Interviewer: The target is a prebacteriocin from Lacticaseibacillus paracasei, possibly just one domain of it: MGGKETRLFQAIDGAYNDAAVQSDDEIKRFLFESARQLARGDRFSYVAARLDGFITSYSQVHHFQYPSALEPVYKLVAGASMRARGGGGLSVWL

The starting binder is a nanobody, numbered sequentially along its chain: QVQLQESGGGLVQAGGSLRLSCAASGRTSILSSVGWFRQAPGKEREFVATIRWSDGSTYYTDSVKGRFTISRDNAKNTVYLQMNSLKPDDTAVYYCAAPILAGVDVTRPEYYVYWGQGTQVTVSS

The predicted pose of the binder on its target:
């Protein structure tokens, strides 16, 4: 695991242990699967893109809120889903 | 990557004892706990015991309480399962395993990503 993967793993572990996250099965399952992907050697960009997409979708469905424990995870992955798609699948307003 | 290797299985008479070992190697600093599961023929894997790396706290399934003791030697990165007063119902392949996140339900095998190859324990009547 490289430096970025290690930082992301640590952020996921911290978020997973948070009480609000522990009470939310959807977040728990996604965080666990993301940690498993990192542990087996999947690339940072792939895992980050999936986490970015999940947190964004979760926020939109949940009144633009998510547990604050996810903030360290989101800071490491924000924007990754757009970069992984190569720009062709999403609108860019710049 | 963590590798786990069990040893110490074998054939024993009912009432006897065995000690299983689980040697951990690789990136063992990421381990939060190590647990033992067992699988009898035709049955699903079931939780047996676990030990937490940080404080050495232990937890056992009810059917082994008082008979099995889990322990560890941090210097050797090894976990032991001392099995006393063995019964024919204890016959199974025993696996050591480790989860990757500290907050998982340690009794659920789906939260474990590192597994040993297993060691057979056979208890004859």
């Amino acid at each position: 695991m490289g430096g970025k993967e290690t930082r992301l793993f640590q952020a996921i572990d911290g978020a997973y242990n948070d009480a609000a996250v522990q009470s939310d099965d959807e977040i728990k399952r996604f965080l666990f699967e993301s940690a498993r992907q990192l542990a087996r050697g999947d690339r940072f960009s792939y895992v980050a893109a999936r986490l970015d997409g999940f947190i964004t979708s979760y926020s939109q469905v949940h009144h633009f809120q998510y547990p604050s424990a996810l903030e360290p995870v989101y800071k490491l992955v924000a924007g990754a889903s757009m970069r992984a798609r190569g720009g062709g699948g999403l609108s860019v307003w710049l | 990557q963590v590798q786990l290797q069990e040893s110490g299985g074998g054939l024993v008479q009912a009432g006897g004892s065995l000690r299983l070992s689980c040697a951990a190697s690789g990136r063992t600093s990421i381990l939060s706990s190590v647990g033992w599961f067992r699988q009898a023929p035709g049955k699903e894997r079931e939780f047996v015991a676990t030990i937490r790396w940080s404080d050495g706290s232990t937890y056992y399934t009810d059917s082994v309480k008082g008979r099995f003791t889990i322990s560890r030697d941090n210097a050797k990165n090894t976990v032991y399962l001392q099995m006393n007063s063995l019964k024919p119902d204890d016959t199974a392949v025993y696996y050591c395993a480790a989860p990757i996140l500290a907050g998982v339900d340690v009794t659920r095998p789906e939260y474990y990503v590192y597994w040993g190859q297993g060691t057979q324990v056979t208890v004859s009547s």

Where do they meet?

Designer: Mainly on a helical face of the target, with hydrophobic Y16, F32, A35 and A39 beside polar D13, N17 and R36. The nanobody covers it with CDR3, while CDR1 reaches the target's M1. Every structure and outcome here comes from prediction, with no binding measured. Each design is compared with the best so far, the reference.

Interviewer: What do L101E and A102Y do in CDR3?

Designer: Computed binding goes down, and the nanobody cannot be placed reliably. Its L101 lay against the target's D13, Y16, F32 and A35, while A102 only grazed D13 and N17. Glutamate plausibly suits that largely hydrophobic patch poorly, though tyrosine may contribute.

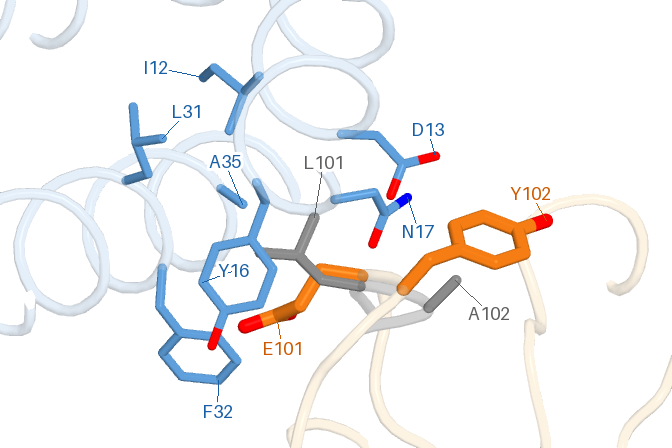
L101E and A102Y laid onto the earlier pose near D13, Y16 and F32, with old side chains gray, new ones orange and target residues blue. These views use one predicted model apiece and draw its polar contacts as dashes; the text follows the consensus of the predictions, so the two can differ.

Interviewer: And R27Y in CDR1, with G103S in CDR3?

Designer: This design is predicted to bind much better and becomes the reference. Y27 keeps arginine's contact with the target's M1 and adds a hydrogen bond to its backbone. Where glycine offered N17 only a backbone hydrogen bond, S103 both bonds to N17 and rests against it and Y16. Either substitution could drive the gain.

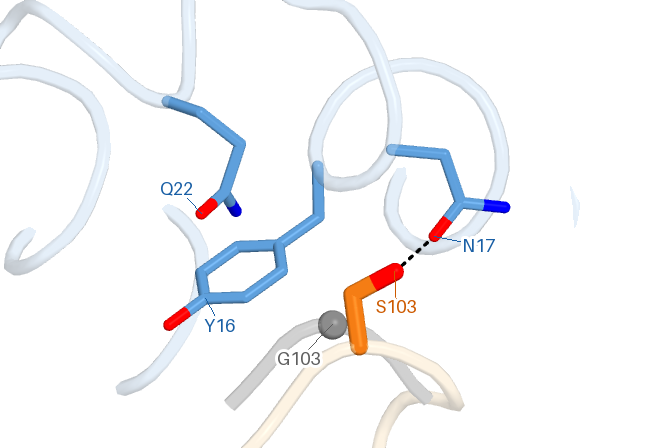
G103S beside the target's Y16, N17 and Q22.

Interviewer: What about Y27L?

Designer: It is predicted to be tolerated, with no real change, so tyrosine stays. Leucine loses the hydrogen bond and hardly reaches M1, suggesting that this contact matters little.

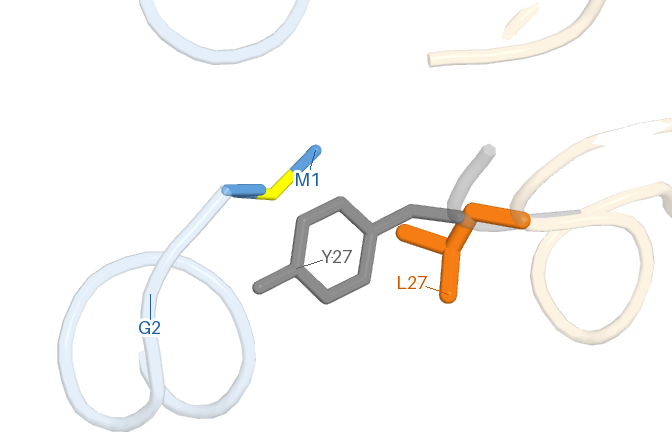
Y27L near the target's M1 and G2.

Interviewer: And P109E, further along CDR3?

Designer: Computed binding goes up, making this the reference. Neither residue holds a steady target contact. The binder's I100 gains contact with A39, so replacing proline may let the loop settle differently, but the contacts leave the cause unclear.

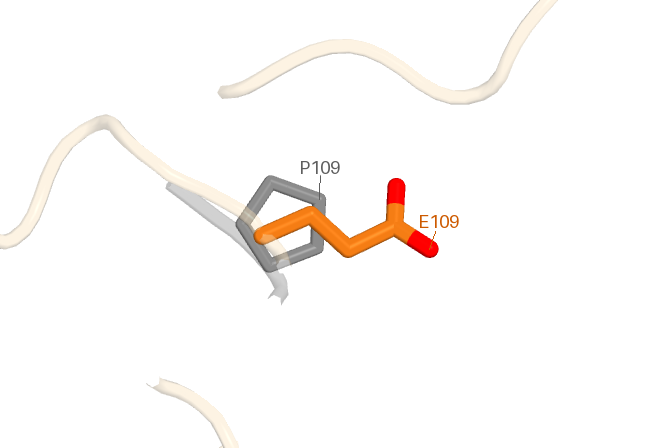
P109E, with no target residue close enough to draw.

Interviewer: How do A102H and Y114N fare in CDR3?

Designer: They are predicted to be very damaging. Histidine keeps alanine's backbone hydrogen bond to the target's D13 and adds another bond to it. But asparagine gives up Y114's packing and hydrogen bond at A39, and the binder's I100 and L101 lose contacts too. Those losses may outweigh anything histidine offers.

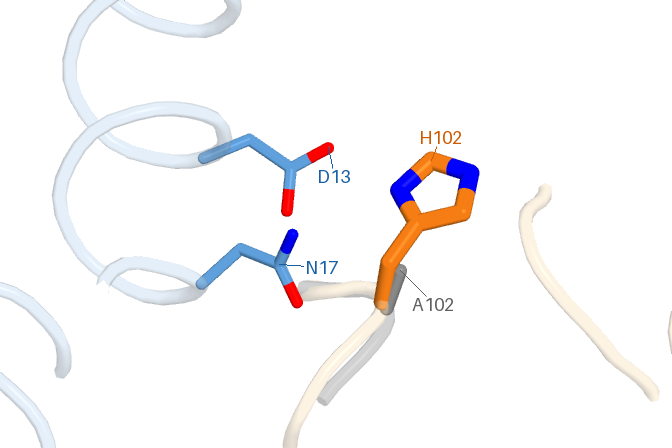
A102H beside the target's D13 and N17.

Interviewer: What about Y27R with S103P?

Designer: Computed binding falls sharply, leaving no dependable pose. Y27 had touched the target's M1 and hydrogen-bonded to T6. Proline removes the serine hydroxyl near N17 and constrains the backbone, which could disrupt the loop, but its effect is not isolated.

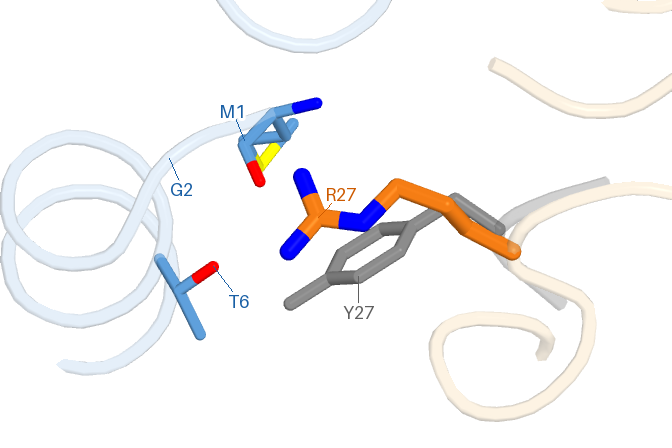
Y27R laid onto the earlier pose, near the target's M1, G2 and T6.

Interviewer: And A102K with Y114F?

Designer: The pair is predicted to be advantageous and is carried forward. Lysine retains the backbone bond to the target's D13 and adds a salt bridge with its carboxylate. Phenylalanine loses the hydrogen bond to A39 but keeps a ring against it. Charge pairing with preserved packing is a reasonable explanation.

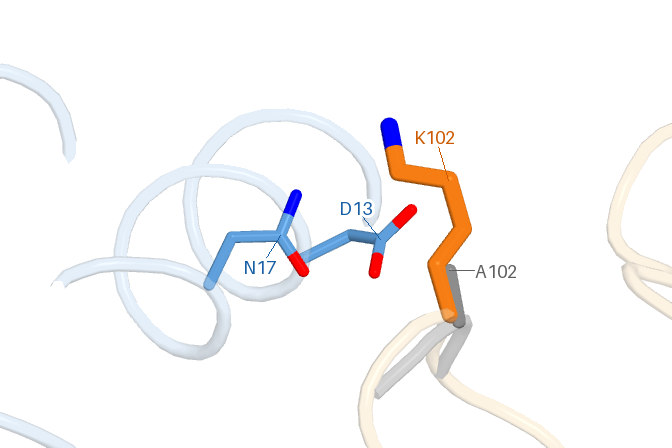
A102K beside the target's D13 and N17.

Interviewer: What happens with I30A in CDR1 and S103N?

Designer: The design is predicted to bind worse. I30 touched the target's M1, F9 and A39, and alanine holds none of these. Asparagine still touches N17, but loses serine's hydrogen bond and its contact with Y16. Both losses could count.

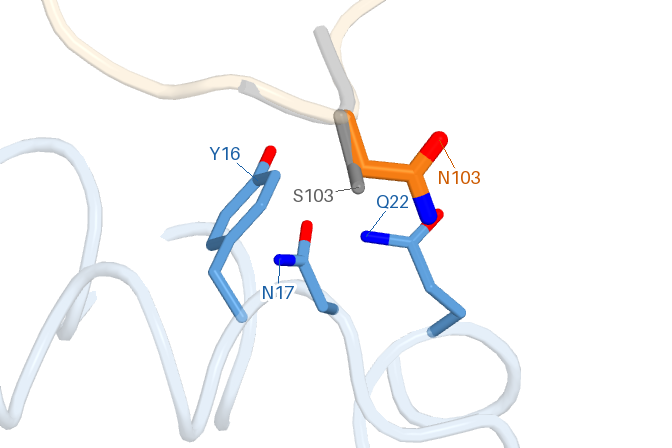
S103N beside the target's Y16, N17 and Q22.

Interviewer: And L101I?

Designer: Computed binding drops steeply, and the placement becomes uncertain. Isoleucine is just as hydrophobic but branches closer to the backbone, so the patch around the target's Y16, F32 and A35 seems to demand leucine's shape.

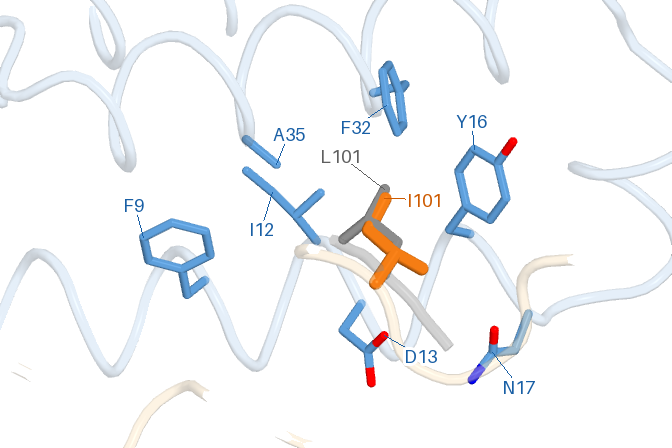
L101I among target residues including D13, Y16, F32 and A35.

Interviewer: How about S57G in CDR2 and P99T in CDR3?

Designer: Together they are predicted to bind better, giving a new reference. Neither position contacts the target steadily, before or after. Elsewhere, the binder's S103 and V113 gain backbone hydrogen bonds with Q22 and R40, respectively, and V113 reaches F32, while I100 leaves F32 and R36. This suggests an indirect shift in how CDR3 sits.

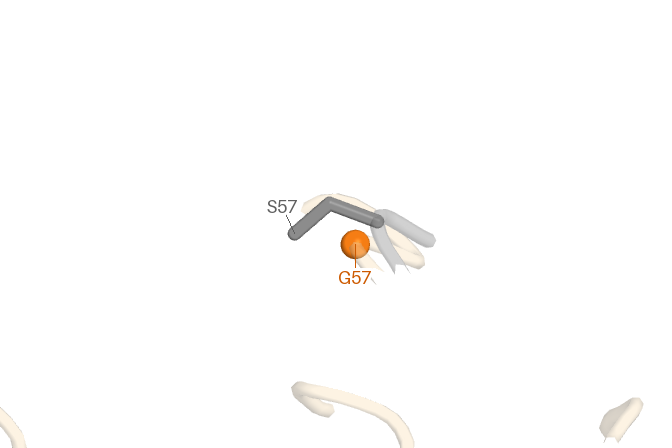
S57G, with no target residue close enough to draw.

Interviewer: And Y27V with S103F?

Designer: Computed binding goes down. Valine loses the bond to the target's T6 and only brushes M1. Phenylalanine touches N17 but loses Y16 and the bonds to N17 and Q22. Since leucine was tolerated at 27, I suspect the bulky, nonpolar ring more.

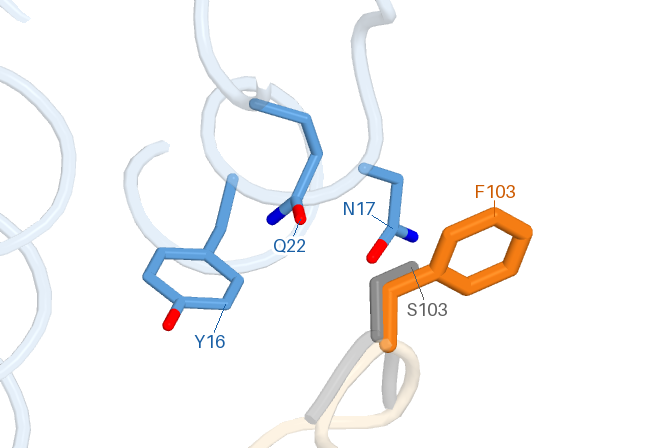
S103F beside the target's Y16, N17 and Q22.

Interviewer: What of L101R with V113N?

Designer: This design is predicted to bind far worse, and no convincing pose emerges. Both hydrophobic residues lay against the target's F32, with V113 also along R36. A charge and a polar amide probably cover that ring poorly.

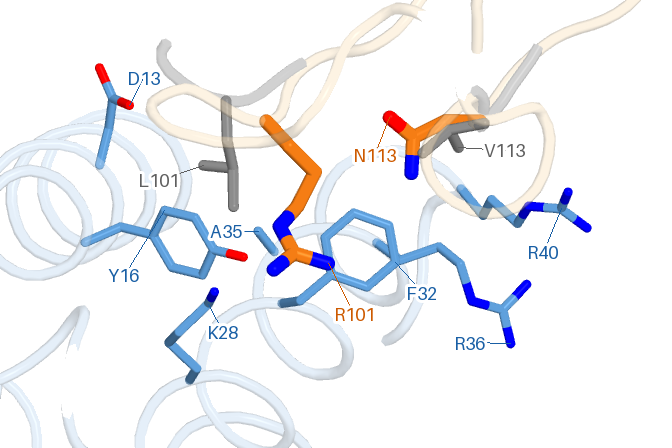
L101R and V113N laid onto the earlier pose, near the target's Y16, F32 and R36.

Interviewer: And L101F with V104L?

Designer: Computed binding goes down a long way. Phenylalanine touches the same target residues as L101, and leucine meets Y16 as V104 did. However, the binder's K102 loses its salt bridge and backbone bond to D13, and S103 leaves Y16. The added bulk may displace these neighbours.

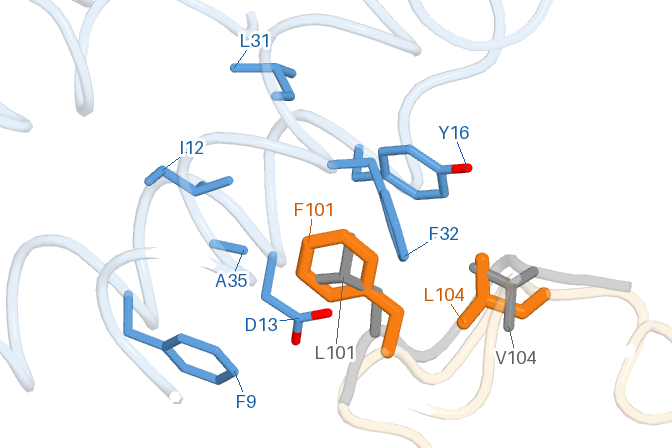
L101F and V104L near the target's D13, Y16, F32 and A35.

Interviewer: What do S103G and V113L do?

Designer: They are predicted to be strongly damaging. Glycine keeps only a backbone bond to the target's N17, losing Y16 and Q22. Leucine still meets F32 and R36, but the backbone bond to R40 disappears. CDR3 may be loosened at both places.

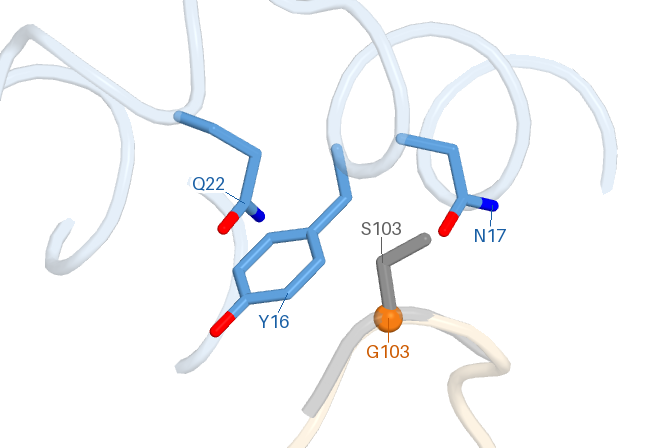
S103G beside the target's Y16, N17 and Q22.

Interviewer: And F114G?

Designer: It is predicted to bind worse. Removing the ring ends its contact with the target's A39. The binder's I100 also leaves A39, and V113 loses F32 and R40, despite a new backbone bond from V2 to A39. The ring appears to support its neighbours as well.

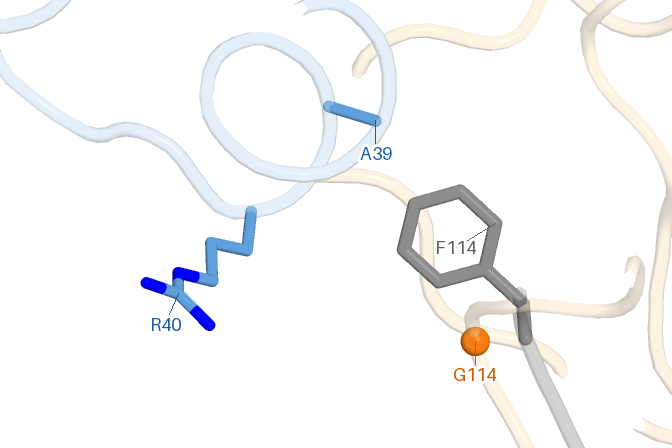
F114G beside the target's A39 and R40.

Interviewer: How does Y27F with I100M fare?

Designer: Computed binding declines. Phenylalanine keeps the target's M1 but lacks the hydroxyl for T6. Methionine retains F9 and A35, trading A39 for F32 and R36, while the backbone bonds to Q22 and R40 vanish. The longer side chain may shift CDR3, though the pair cannot be separated.

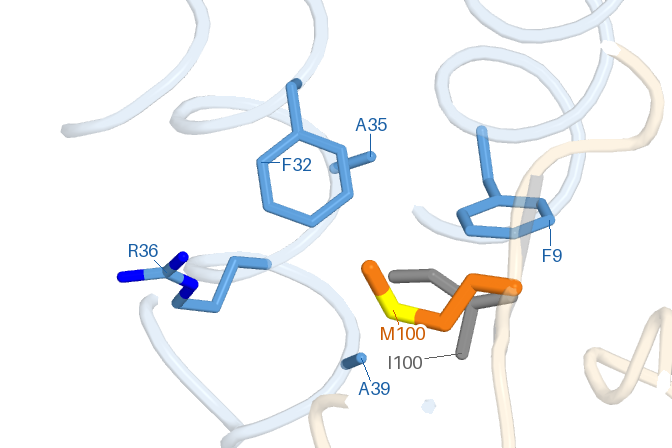
I100M among the target's F9, F32, A35, R36 and A39.

Interviewer: And L101F alone?

Designer: It is predicted to bind much worse. The ring keeps leucine's contacts and adds the target's I12, yet the binder's K102 again loses its salt bridge and backbone bond to D13. So this substitution does the damage even without V104L, probably by crowding the loop.

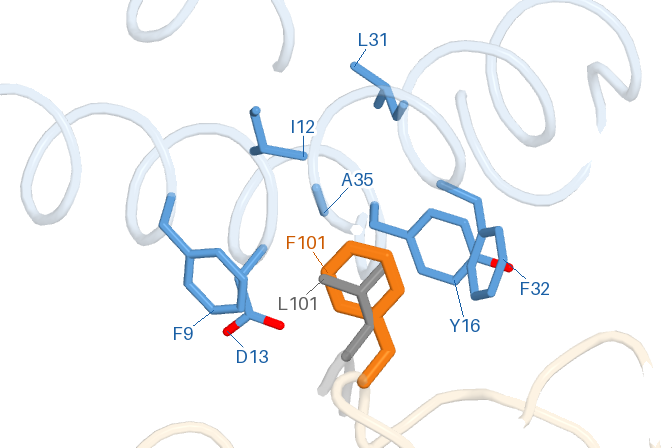
L101F among target residues including I12, D13, Y16 and F32.

Interviewer: What about V113E?

Designer: The substitution is predicted to be damaging. Glutamate forms salt bridges with the target's R36 and R40, but gives up valine's contact with F32 and its backbone bond to R40. Charge pairs at a protein surface often compete with water, and these apparently fail to repay the loss.

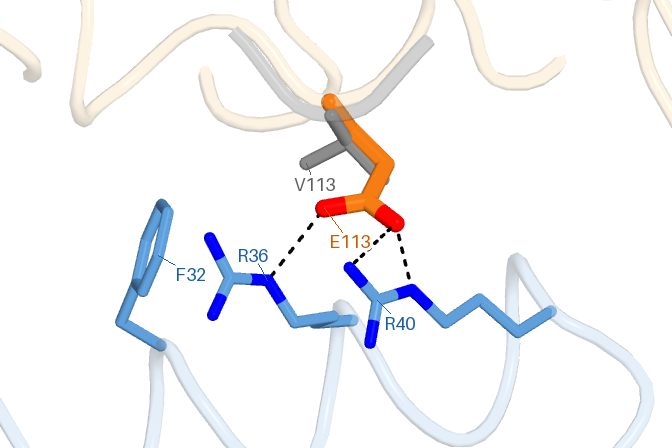
V113E beside the target's F32, R36 and R40.

Interviewer: And Y27A with V113Y?

Designer: Computed binding plunges, and the model cannot settle on a pose. Alanine removes the ring and hydroxyl that met the target's M1 and T6, while tyrosine may be too large for valine's place by F32 and R36. Either could contribute.

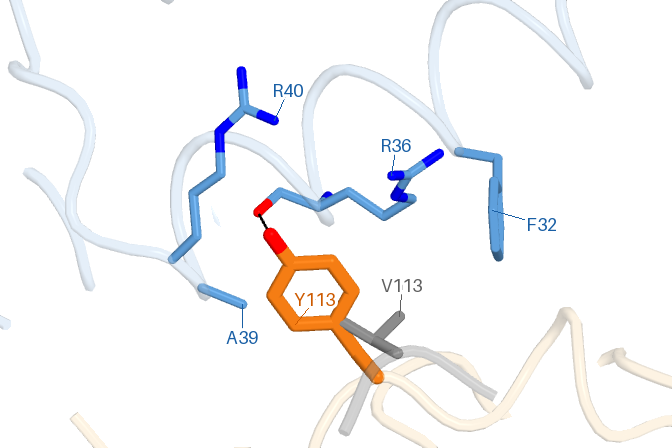
V113Y near the target's F32, R36, A39 and R40.

Interviewer: Which design is best overall?

Designer: The one carrying R27Y, S57G, P99T, A102K, G103S, P109E and Y114F. It is predicted to bind far better than the start, with a confidently modelled interface: QVQLQESGGGLVQAGGSLRLSCAASGYTSILSSVGWFRQAPGKEREFVATIRWSDGGTYYTDSVKGRFTISRDNAKNTVYLQMNSLKPDDTAVYYCAATILKSVDVTREEYYVFWGQGTQVTVSS

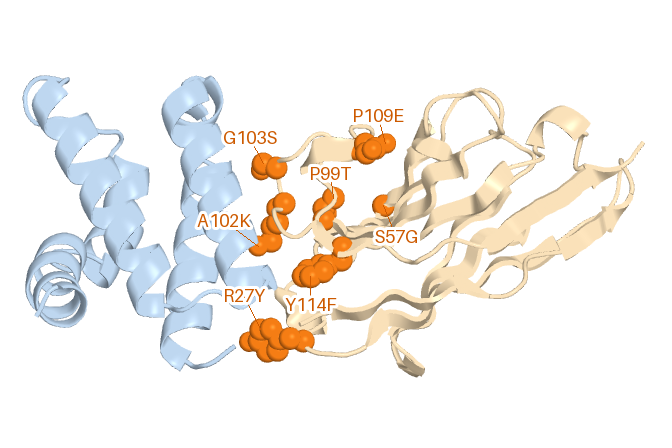
The whole final complex, target pale blue and binder pale orange, with side chains that differ from the start as orange spheres.

Interviewer: So what does this target want from a binder?

Designer: The predictions favor closely fitted hydrophobic side chains: leucine at binder position 101 against the target's Y16, F32 and A35, valine at 113 against F32 and R36, and an aromatic ring at 114 over A39. The best design also keeps I30 and I100 against F9 and A39, V104 on Y16 and Y111 on F32.

At the polar edge, they favor lysine at 102 for D13 and a small serine at 103 for N17, although neither was changed alone. Position 27 accepts tyrosine or leucine. Away from the contacts, they favor E109, and G57 together with T99.

They argue against changing leucine's size or branching at 101, removing the ring at 114, and giving up hydrophobic cover on F32 for charge, even when new salt bridges form.